# Nanobody design against a Desulfovibrio antibiotic biosynthesis monooxygenase

The target was an antibiotic biosynthesis monooxygenase from Desulfovibrio.

Target sequence: MTSHVRVTAVLIALPGKSDAVKAAIETVVPHTRKEEGCIQYDPHRCTTDSNKFLFFEEWVSQDHLDAHLHQPHLLAFREKVSGLLAHAPEVLVWKPL

Starting nanobody (VHH), numbered sequentially along the chain: QVQLQESGGGLVQPGGSLRLSCAASGSISSNYAMGWYRQTPGNQRELVATISSGGRTYYADSLKGRFTISRENAENTVYLQMNSLKPEDTAIYYCKYTPLRYLSLKDDYWGQGTQVTVSS

Modelled complex:
């Protein structure tokens, strides 16, 4: 059984910055979905807190996730959201039961 | 806290070569990227090349294989070998350190910049 890497990441925008965070997310998603080993890369906006965003991700392997973290489009995303978030994102890695 | 020490820039004739170096010290992550960006007056910094602690590399498409990024195994030092330099390569070259943790946004560090000038 192949052990895929499953990630959730929660981003919370500073007051007044959520539309900028959303736009940065919209820019990075199509590039990420074309990466080798990207099975799922889905951003969401919380229905009860418009400043809160969730990525649900699935990657074929840890090596694919590591490559994702080094991609120029993700590095650009990090620069674009710098200063727009209330705190460091909450990132958790999961395995199926 | 990461400190970057850059060197290797200067003036060179078209067709010449230069090697830039950047050494990182301080609280270095086990998984990181280091690389080079360049900037001309009035423009944003643009990616030249980047290499991860695991050895994975990326290059800007416009370089056509003229530049090679490498890292030294025993130290947190990266090199940019620039061959066949052209006047359009004239820019300030900045070293950048990025920890490769998902969305670790406040731990990126930039060098002070190194001028590269290719005379026409």
């Amino acid at each position: 059984m192949t052990s895929h890497v499953r990630v959730t990441a929660v981003l919370i925008a500073l007051p007044g910055k959520s539309d900028a965070v959303k736009a940065a997310i919209e820019t990075v998603v199509p590039h990420t979905r074309k990466e080798e080993g990207c099975i799922q890369y889905d951003p969401h906006r919380c229905t009860t807190d418009s400043n809160k965003f969730l990525f649900f991700e699935e990657w074929v392997s840890q090596d694919h996730l590591d490559a994702h973290l080094h991609q120029p489009h993700l590095l650009a995303f990090r620069e674009k959201v710098s200063g727009l978030l209330a705190h460091a994102p909450e990132v958790l890695v999961w395995k199926p039961l | 806290q990461v400190q970057l020490q850059e060197s290797g820039g200067g003036l060179v004739q078209p067709g010449g070569s230069l090697r830039l170096s950047c050494a990182a010290s301080g609280s270095i992550s086990s998984n990181y990227a280091m690389g080079w960006y360049r900037q001309t007056p009035g423009n944003q910094r643009e990616l030249v090349a980047t290499i991860s602690s695991g050895g994975r590399t990326y290059y800007a498409d416009s370089l056509k294989g003229r530049f090679t990024i490498s890292r030294e195994n025993a130290e947190n030092t990266v090199y940019l070998q620039m061959n066949s330099l052209k006047p359009e390569d004239t820019a300030i070259y900045y070293c950048k350190y990025t920890p490769l943790r998902y969305l670790s946004l406040k731990d990126d560090y930039w060098g002070q910049g190194t001028q590269v000038t290719v005379s026409s």

Binding was never measured, and all structures and outcomes below were computed by a predictive model.

## 1. I51F

Relative to the starting design, which was the first baseline, I51F made the nanobody a poorer predicted binder and was not kept. I51 in CDR2 had only grazed target H70, and the mutant could not be placed reliably. This position usually faces the nanobody's core, so a bulky ring may have disturbed CDR2.

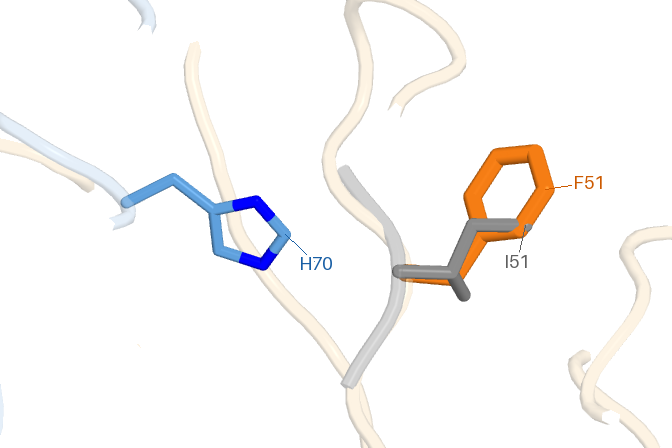
I51F near target H70, with the mutant laid onto the earlier pose (old side chain gray, new one orange, target residues blue). Dashes in these pictures mark polar contacts in a single prediction; the text follows the consensus of the predictions, so the two can differ.

## 2. Y58S and L105F

Together, Y58S and L105F decreased predicted affinity, and both were dropped. Y58 in CDR2 had packed against target H70, Q71 and P72 and hydrogen-bonded to Q71, while L105 in CDR3 had rested on target R78, V81 and L85. No trustworthy pose emerged. Serine lacks tyrosine's broad surface and phenylalanine needs more room than leucine, so either could have been responsible.

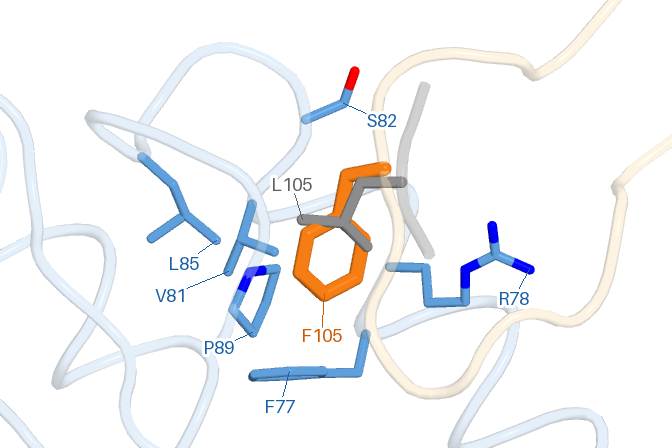
L105F with target F77, R78, V81, S82, L85 and P89.

## 3. Y58N

Predicted affinity after Y58N stood below that of the baseline, which stayed in place. The mutant's position on the target was uncertain. Asparagine can form hydrogen bonds, but it probably could not reproduce the tyrosine's reach to target Q71 or its packing across H70 and P72.

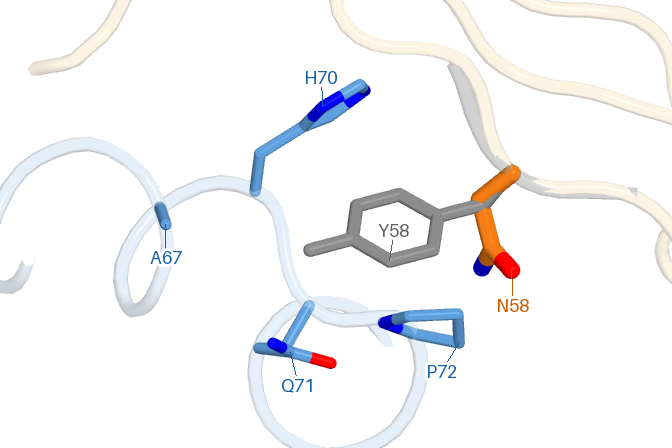
Y58N laid onto the earlier pose, beside target A67, H70, Q71 and P72.

## 4. T98I and P99A

T98I and P99A were jointly predicted to benefit binding, and this mutant became the baseline. In CDR3, T98 had only brushed target L75 and R78, whereas I98 packed against L75. P99 had lightly touched R78, and A99 made no lasting contact. Exchanging a hydroxyl for hydrocarbon suits a neighbouring leucine, but removing proline may also have let the loop settle, so neither mutation could be credited alone.

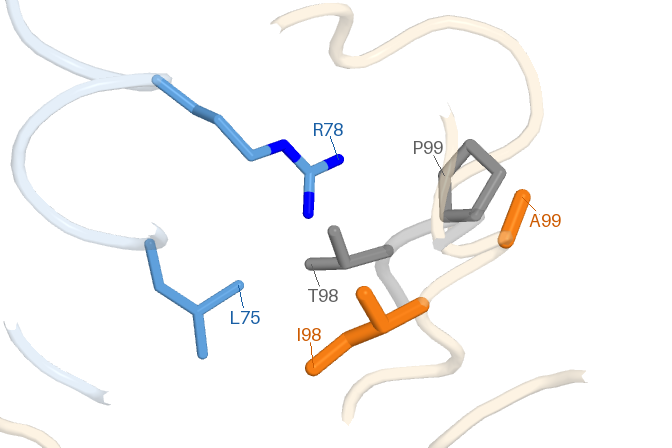
T98I and P99A near target L75 and R78.

## 5. L100P

With L100P, the nanobody was expected to bind more loosely, so leucine was retained. L100 in CDR3 had packed on L69 and H70 in a target helix, and the mutant lacked a dependable pose. Proline has less reach and restricts the backbone, either of which could have spoiled that fit.

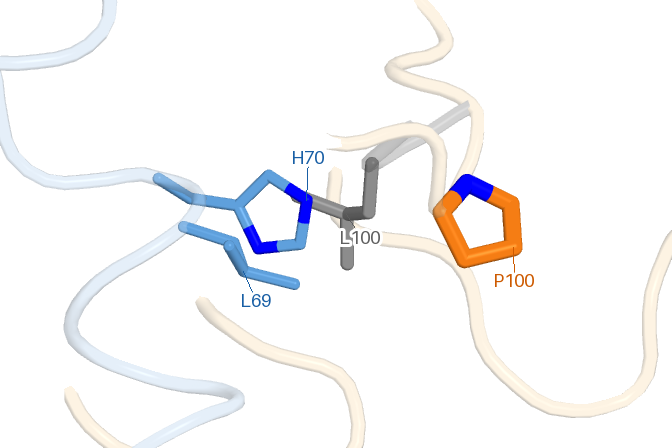
L100P beside target L69 and H70.

## 6. Y58L

Y58L gave a poorer predicted binder than the baseline and was discarded. As with serine and asparagine at this position, the model could not settle on a complex. Hydrophobicity alone was apparently insufficient: leucine offers neither a flat ring for target H70 and P72 nor a hydroxyl for Q71.

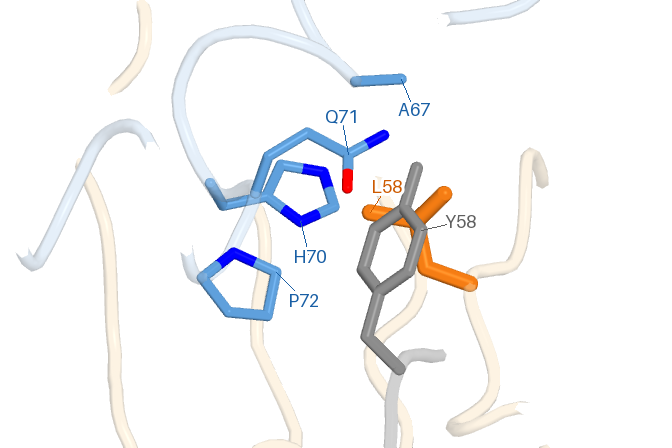
Y58L with target A67, H70, Q71 and P72.

## 7. D108N

The D108N mutation lowered computed affinity and was not carried forward. D108 in CDR3 had formed a salt bridge with target R78, while N108 made only glancing contact with R78 and E79. Since the two side chains are almost the same size, the missing negative charge was the likely cause.

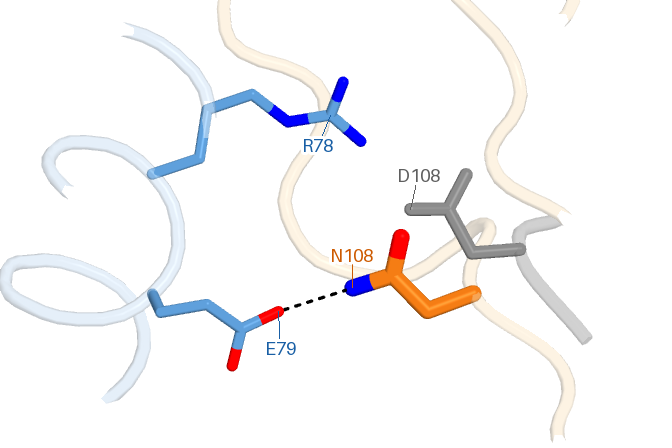
D108N near target R78 and E79.

## 8. L100Y

Modelled affinity after L100Y fell far below that of the baseline, which was unchanged. The leucine's packing on target L69 and H70 gave way to an unreliable pose. Taken with the proline mutant, this suggested a site closely matched to leucine's shape, with little room for a long, rigid ring.

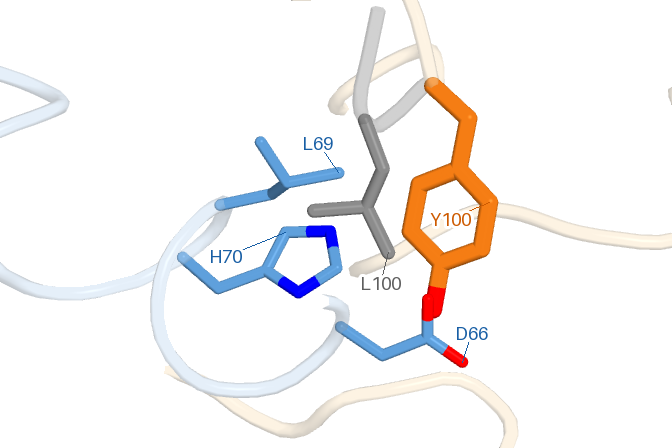
L100Y beside target D66, L69 and H70.

## 9. L100Y and R101W

Combining L100Y with R101W was predicted to be strongly detrimental, and neither was kept. Unlike L100, which lay against target L69 and H70, R101 in CDR3 had held no consistent contact. The mutant again could not be positioned with confidence. L100Y had already produced a large drop by itself, so this showed only that tryptophan did not rescue it.

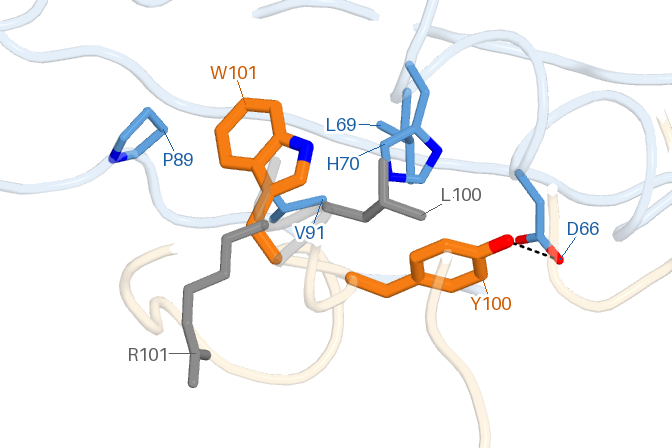
L100Y and R101W with target D66, L69, H70, P89 and V91.

## 10. Y102T and L105D

Once Y102T and L105D were introduced, predicted binding loosened, and the baseline was retained. Y102 in CDR3 had packed on target L69 and on strand residues A9, E57 and V91, with a hydrogen bond to E57. T102 merely skimmed target R78. L105's packing on target R78 and S82 likewise faded to a light touch with aspartate.

Binder S104 gained packing on target A88, but binder K96 lost its salt bridge to target E79 and binder L103 left target F77. Threonine was probably too short to stand in for tyrosine, although the two mutations' effects could not be separated.

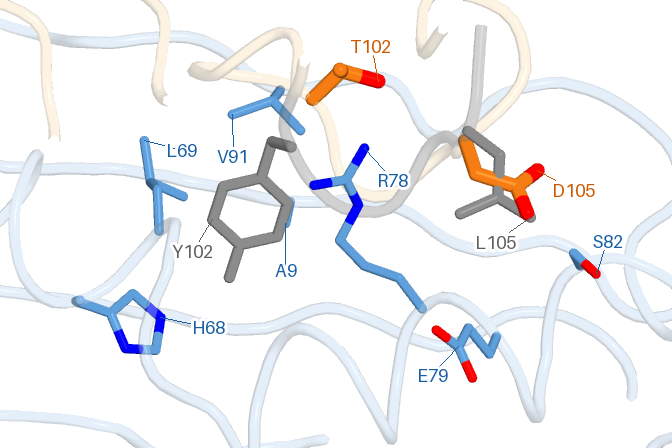
Y102T and L105D with target A9, H68, L69, R78, E79, S82 and V91.

## 11. S52G

S52G made the nanobody a far better predicted binder and was adopted as the baseline. S52 in CDR2 had packed on target H70, which glycine hardly reached. The gains came elsewhere: binder R56 formed a salt bridge with target E36, Y58 packed on target A67, and L103 packed on target R78. Removing the side chain may have relieved crowding at H70, or freed the backbone, allowing the whole nanobody to seat better.

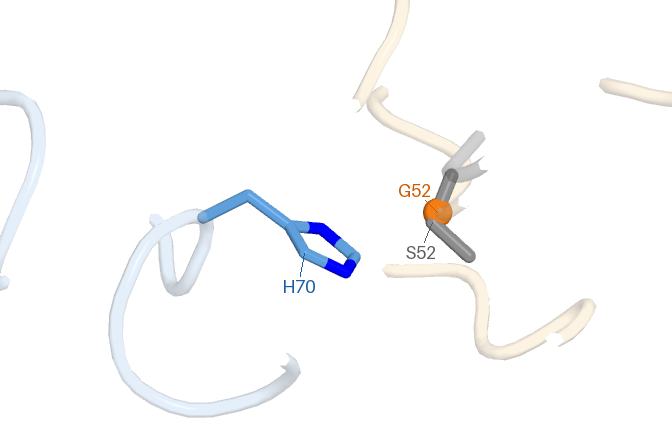
S52G beside target H70.

## 12. A33F

The A33F mutation sharply decreased predicted affinity and was rejected. A33 in CDR1 had packed against target H70, and no credible pose was found with phenylalanine. Where a methyl group already reached the target, a benzyl group probably had nowhere to go.

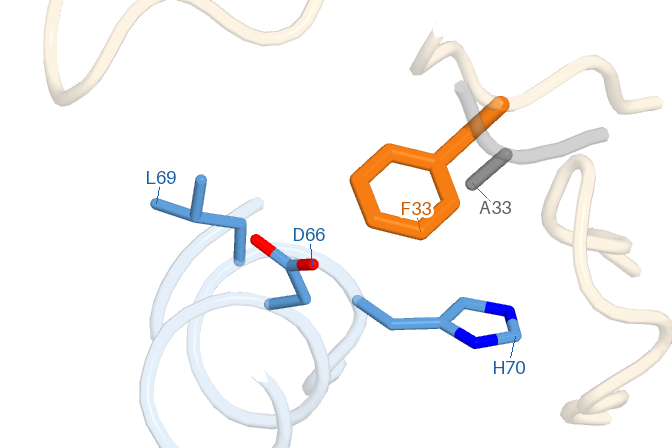
A33F near target D66, L69 and H70.

## 13. T50L

Computed affinity after T50L stood well below that of the baseline, so threonine stayed. T50 in CDR2 had packed on target H70 and hydrogen-bonded to both its side chain and its backbone. The mutant's binding mode was unresolved. Leucine removes the hydroxyl and adds bulk, and both changes probably suited this snug polar contact poorly.

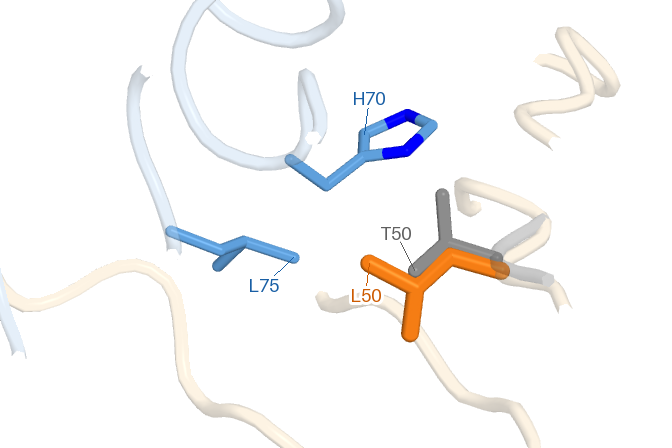
T50L laid onto the earlier pose, near target H70 and L75.

## 14. R56M and L103I

R56M with L103I was likely detrimental to binding, according to the model, and the pair was dropped. R56 in CDR2 had formed salt bridges with target E36 and D63 and packed on A67. Uncharged M56 only brushed target A67 and H70.

In CDR3, I103 kept the leucine's packing on target L11, F77 and P89 but lost L74 and R78, perhaps because it branches nearer the backbone. A close approach between the positive charges of binder K96 and target R78 also disappeared, evidently without offsetting these losses. Either mutation could have caused the decline.

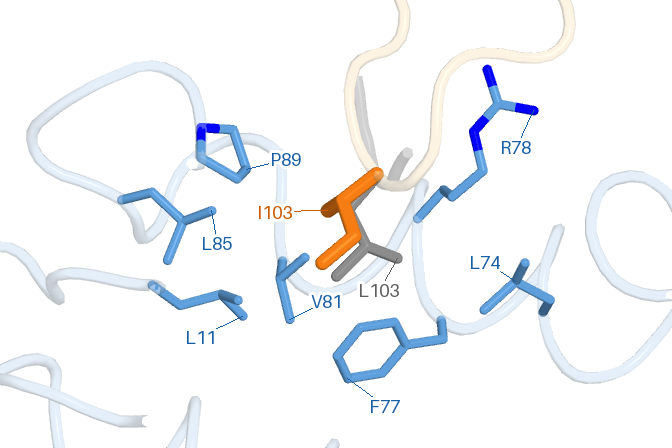
L103I with target L11, L74, F77, R78, V81, L85 and P89.

## 15. L105G

With L105G, the nanobody was predicted to bind more tightly, and the mutation joined the baseline. L105 had packed on target R78, E79 and S82, whereas glycine just grazed R78. The salt bridge from binder K96 to target E79 and the packing of binder I98 on target L75 were also lost. The contacts therefore did not explain the gain, though glycine may have allowed CDR3 a less strained conformation.

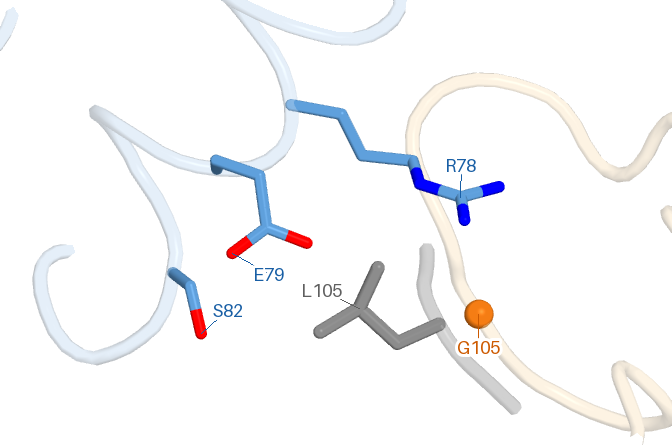
L105G near target R78, E79 and S82.

## 16. Y59F

Y59F gave a predicted binder roughly equivalent to the baseline and was not taken up. Tyrosine and phenylalanine at this CDR2 position both made only marginal contact with target P72, so the hydroxyl appeared to contribute little to the interface.

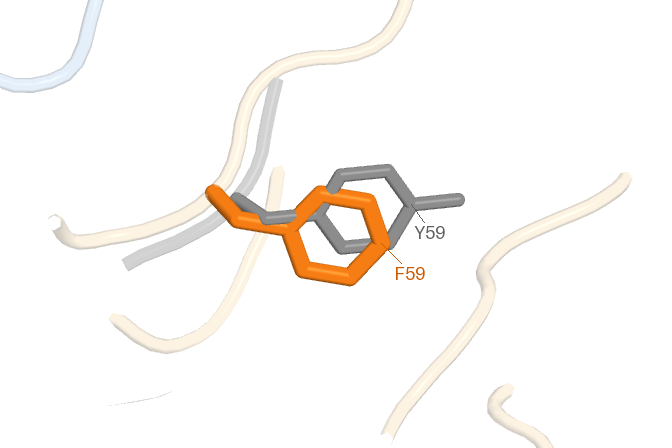
Y59F, with no target residue close enough to be drawn.

## 17. S104D

The S104D mutation greatly reduced modelled affinity and was discarded. Both serine and aspartate at this CDR3 position made a backbone hydrogen bond to target R78, but in the mutant the neighbouring binder L103 lost its packing on target L74 and R78. A larger, charged side chain may have shifted the loop. Having an arginine nearby was not enough to make aspartate favorable.

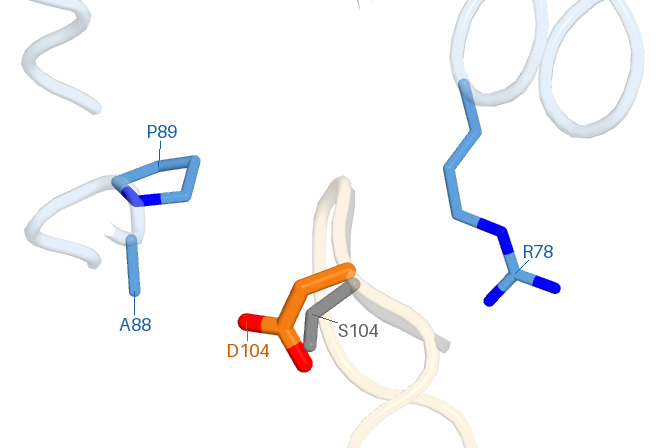
S104D with target R78, A88 and P89.

## 18. R101G

Predicted affinity after R101G lay far below that of the baseline, and arginine was kept. R101 had only skimmed target R78, and G101 only skimmed target L69. Next door, however, binder Y102 lost its packing on target A9 and E57 and its hydrogen bond to E57.

A new backbone hydrogen bond from binder G52 to target H70, and renewed packing of binder I98 on target L75, did not compensate. R101 may have helped shape the loop that presents Y102, a role that flexible glycine would fill poorly.

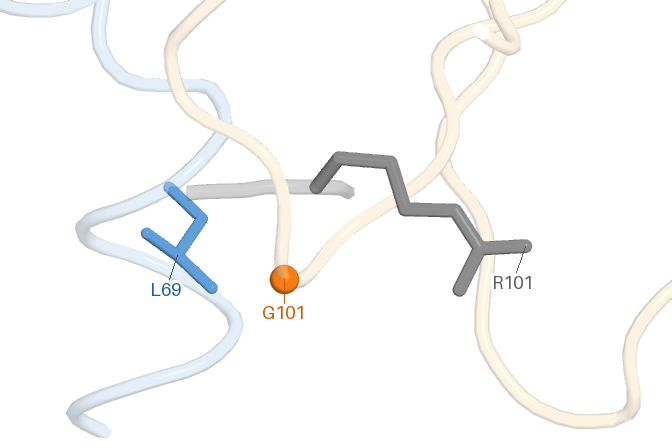
R101G near target L69.

## 19. I51K and L103N

I51K and L103N together were expected to be very detrimental to binding, and the baseline stood. Position 51 made only slight contact with target H70 before and after. L103 had packed on target L11, L74, F77, R78 and P89, while N103 held no persistent contact.

Binder S104 lost its backbone hydrogen bond to target R78, and binder Y102 moved off target A9 and onto V7 and L65. Binder I98 regained target L75, and binder K96 no longer lay close to target R78. A polar amide is a poor match for the largely hydrophobic patch under L103, but a lysine at the normally buried position 51 could also have contributed.

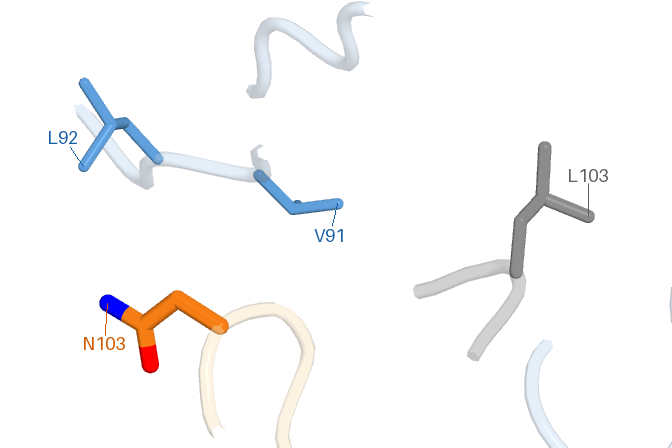
L103N with target V91 and L92, showing the old binder laid onto the new pose.

## The final design

The best design was mutant 15, which carried S52G, T98I, P99A and L105G. It was predicted to bind far better than the starting nanobody, and its interface was modelled with confidence.

Final sequence: QVQLQESGGGLVQPGGSLRLSCAASGSISSNYAMGWYRQTPGNQRELVATIGSGGRTYYADSLKGRFTISRENAENTVYLQMNSLKPEDTAIYYCKYIALRYLSGKDDYWGQGTQVTVSS

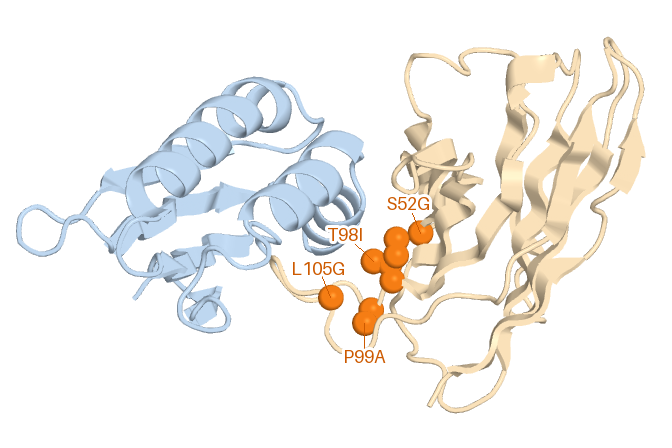
The final complex, with the target pale blue, the binder pale orange and the side chains that differ from the start as orange spheres.

## What the predictions favored for this target

Around target H70, the predictions favored small binder residues: alanine at 33, a hydrogen-bonding threonine at 50 and glycine at 52. Leucine at 100 and tyrosine at 58 completed this region, with Y58 spanning target A67, H70, Q71 and P72. Extra bulk at 33, 50, 51 or 100 was disfavored, as were proline at 100 and every non-aromatic replacement tried at 58.

CDR3 also reached the target's strands. Binder Y102 supplied a ring for target A9, L69 and V91 and a hydrogen bond to E57, while binder L103 covered the largely hydrophobic patch of target L11, L74, F77 and P89. Both appeared worth preserving, although each was changed only alongside another mutation. Their placement seemed to depend on their neighbours, so glycine at 101 and aspartate at 104 were substitutions to avoid. Glycine was preferred to leucine at 105, and I98 with A99 was favored as a pair.

Complementary charges suited the rest of the site: binder D108 against target R78 and, on less direct evidence, binder R56 against target E36 and D63. The final model also showed binder N31 hydrogen-bonding to target D66, framework L47 packing on target P72, and binder K96 close to the like charge of target R78, but those binder positions were never varied. Overall, the predictions favored keeping the aromatic, hydrophobic and charged anchors and leaving them room to seat.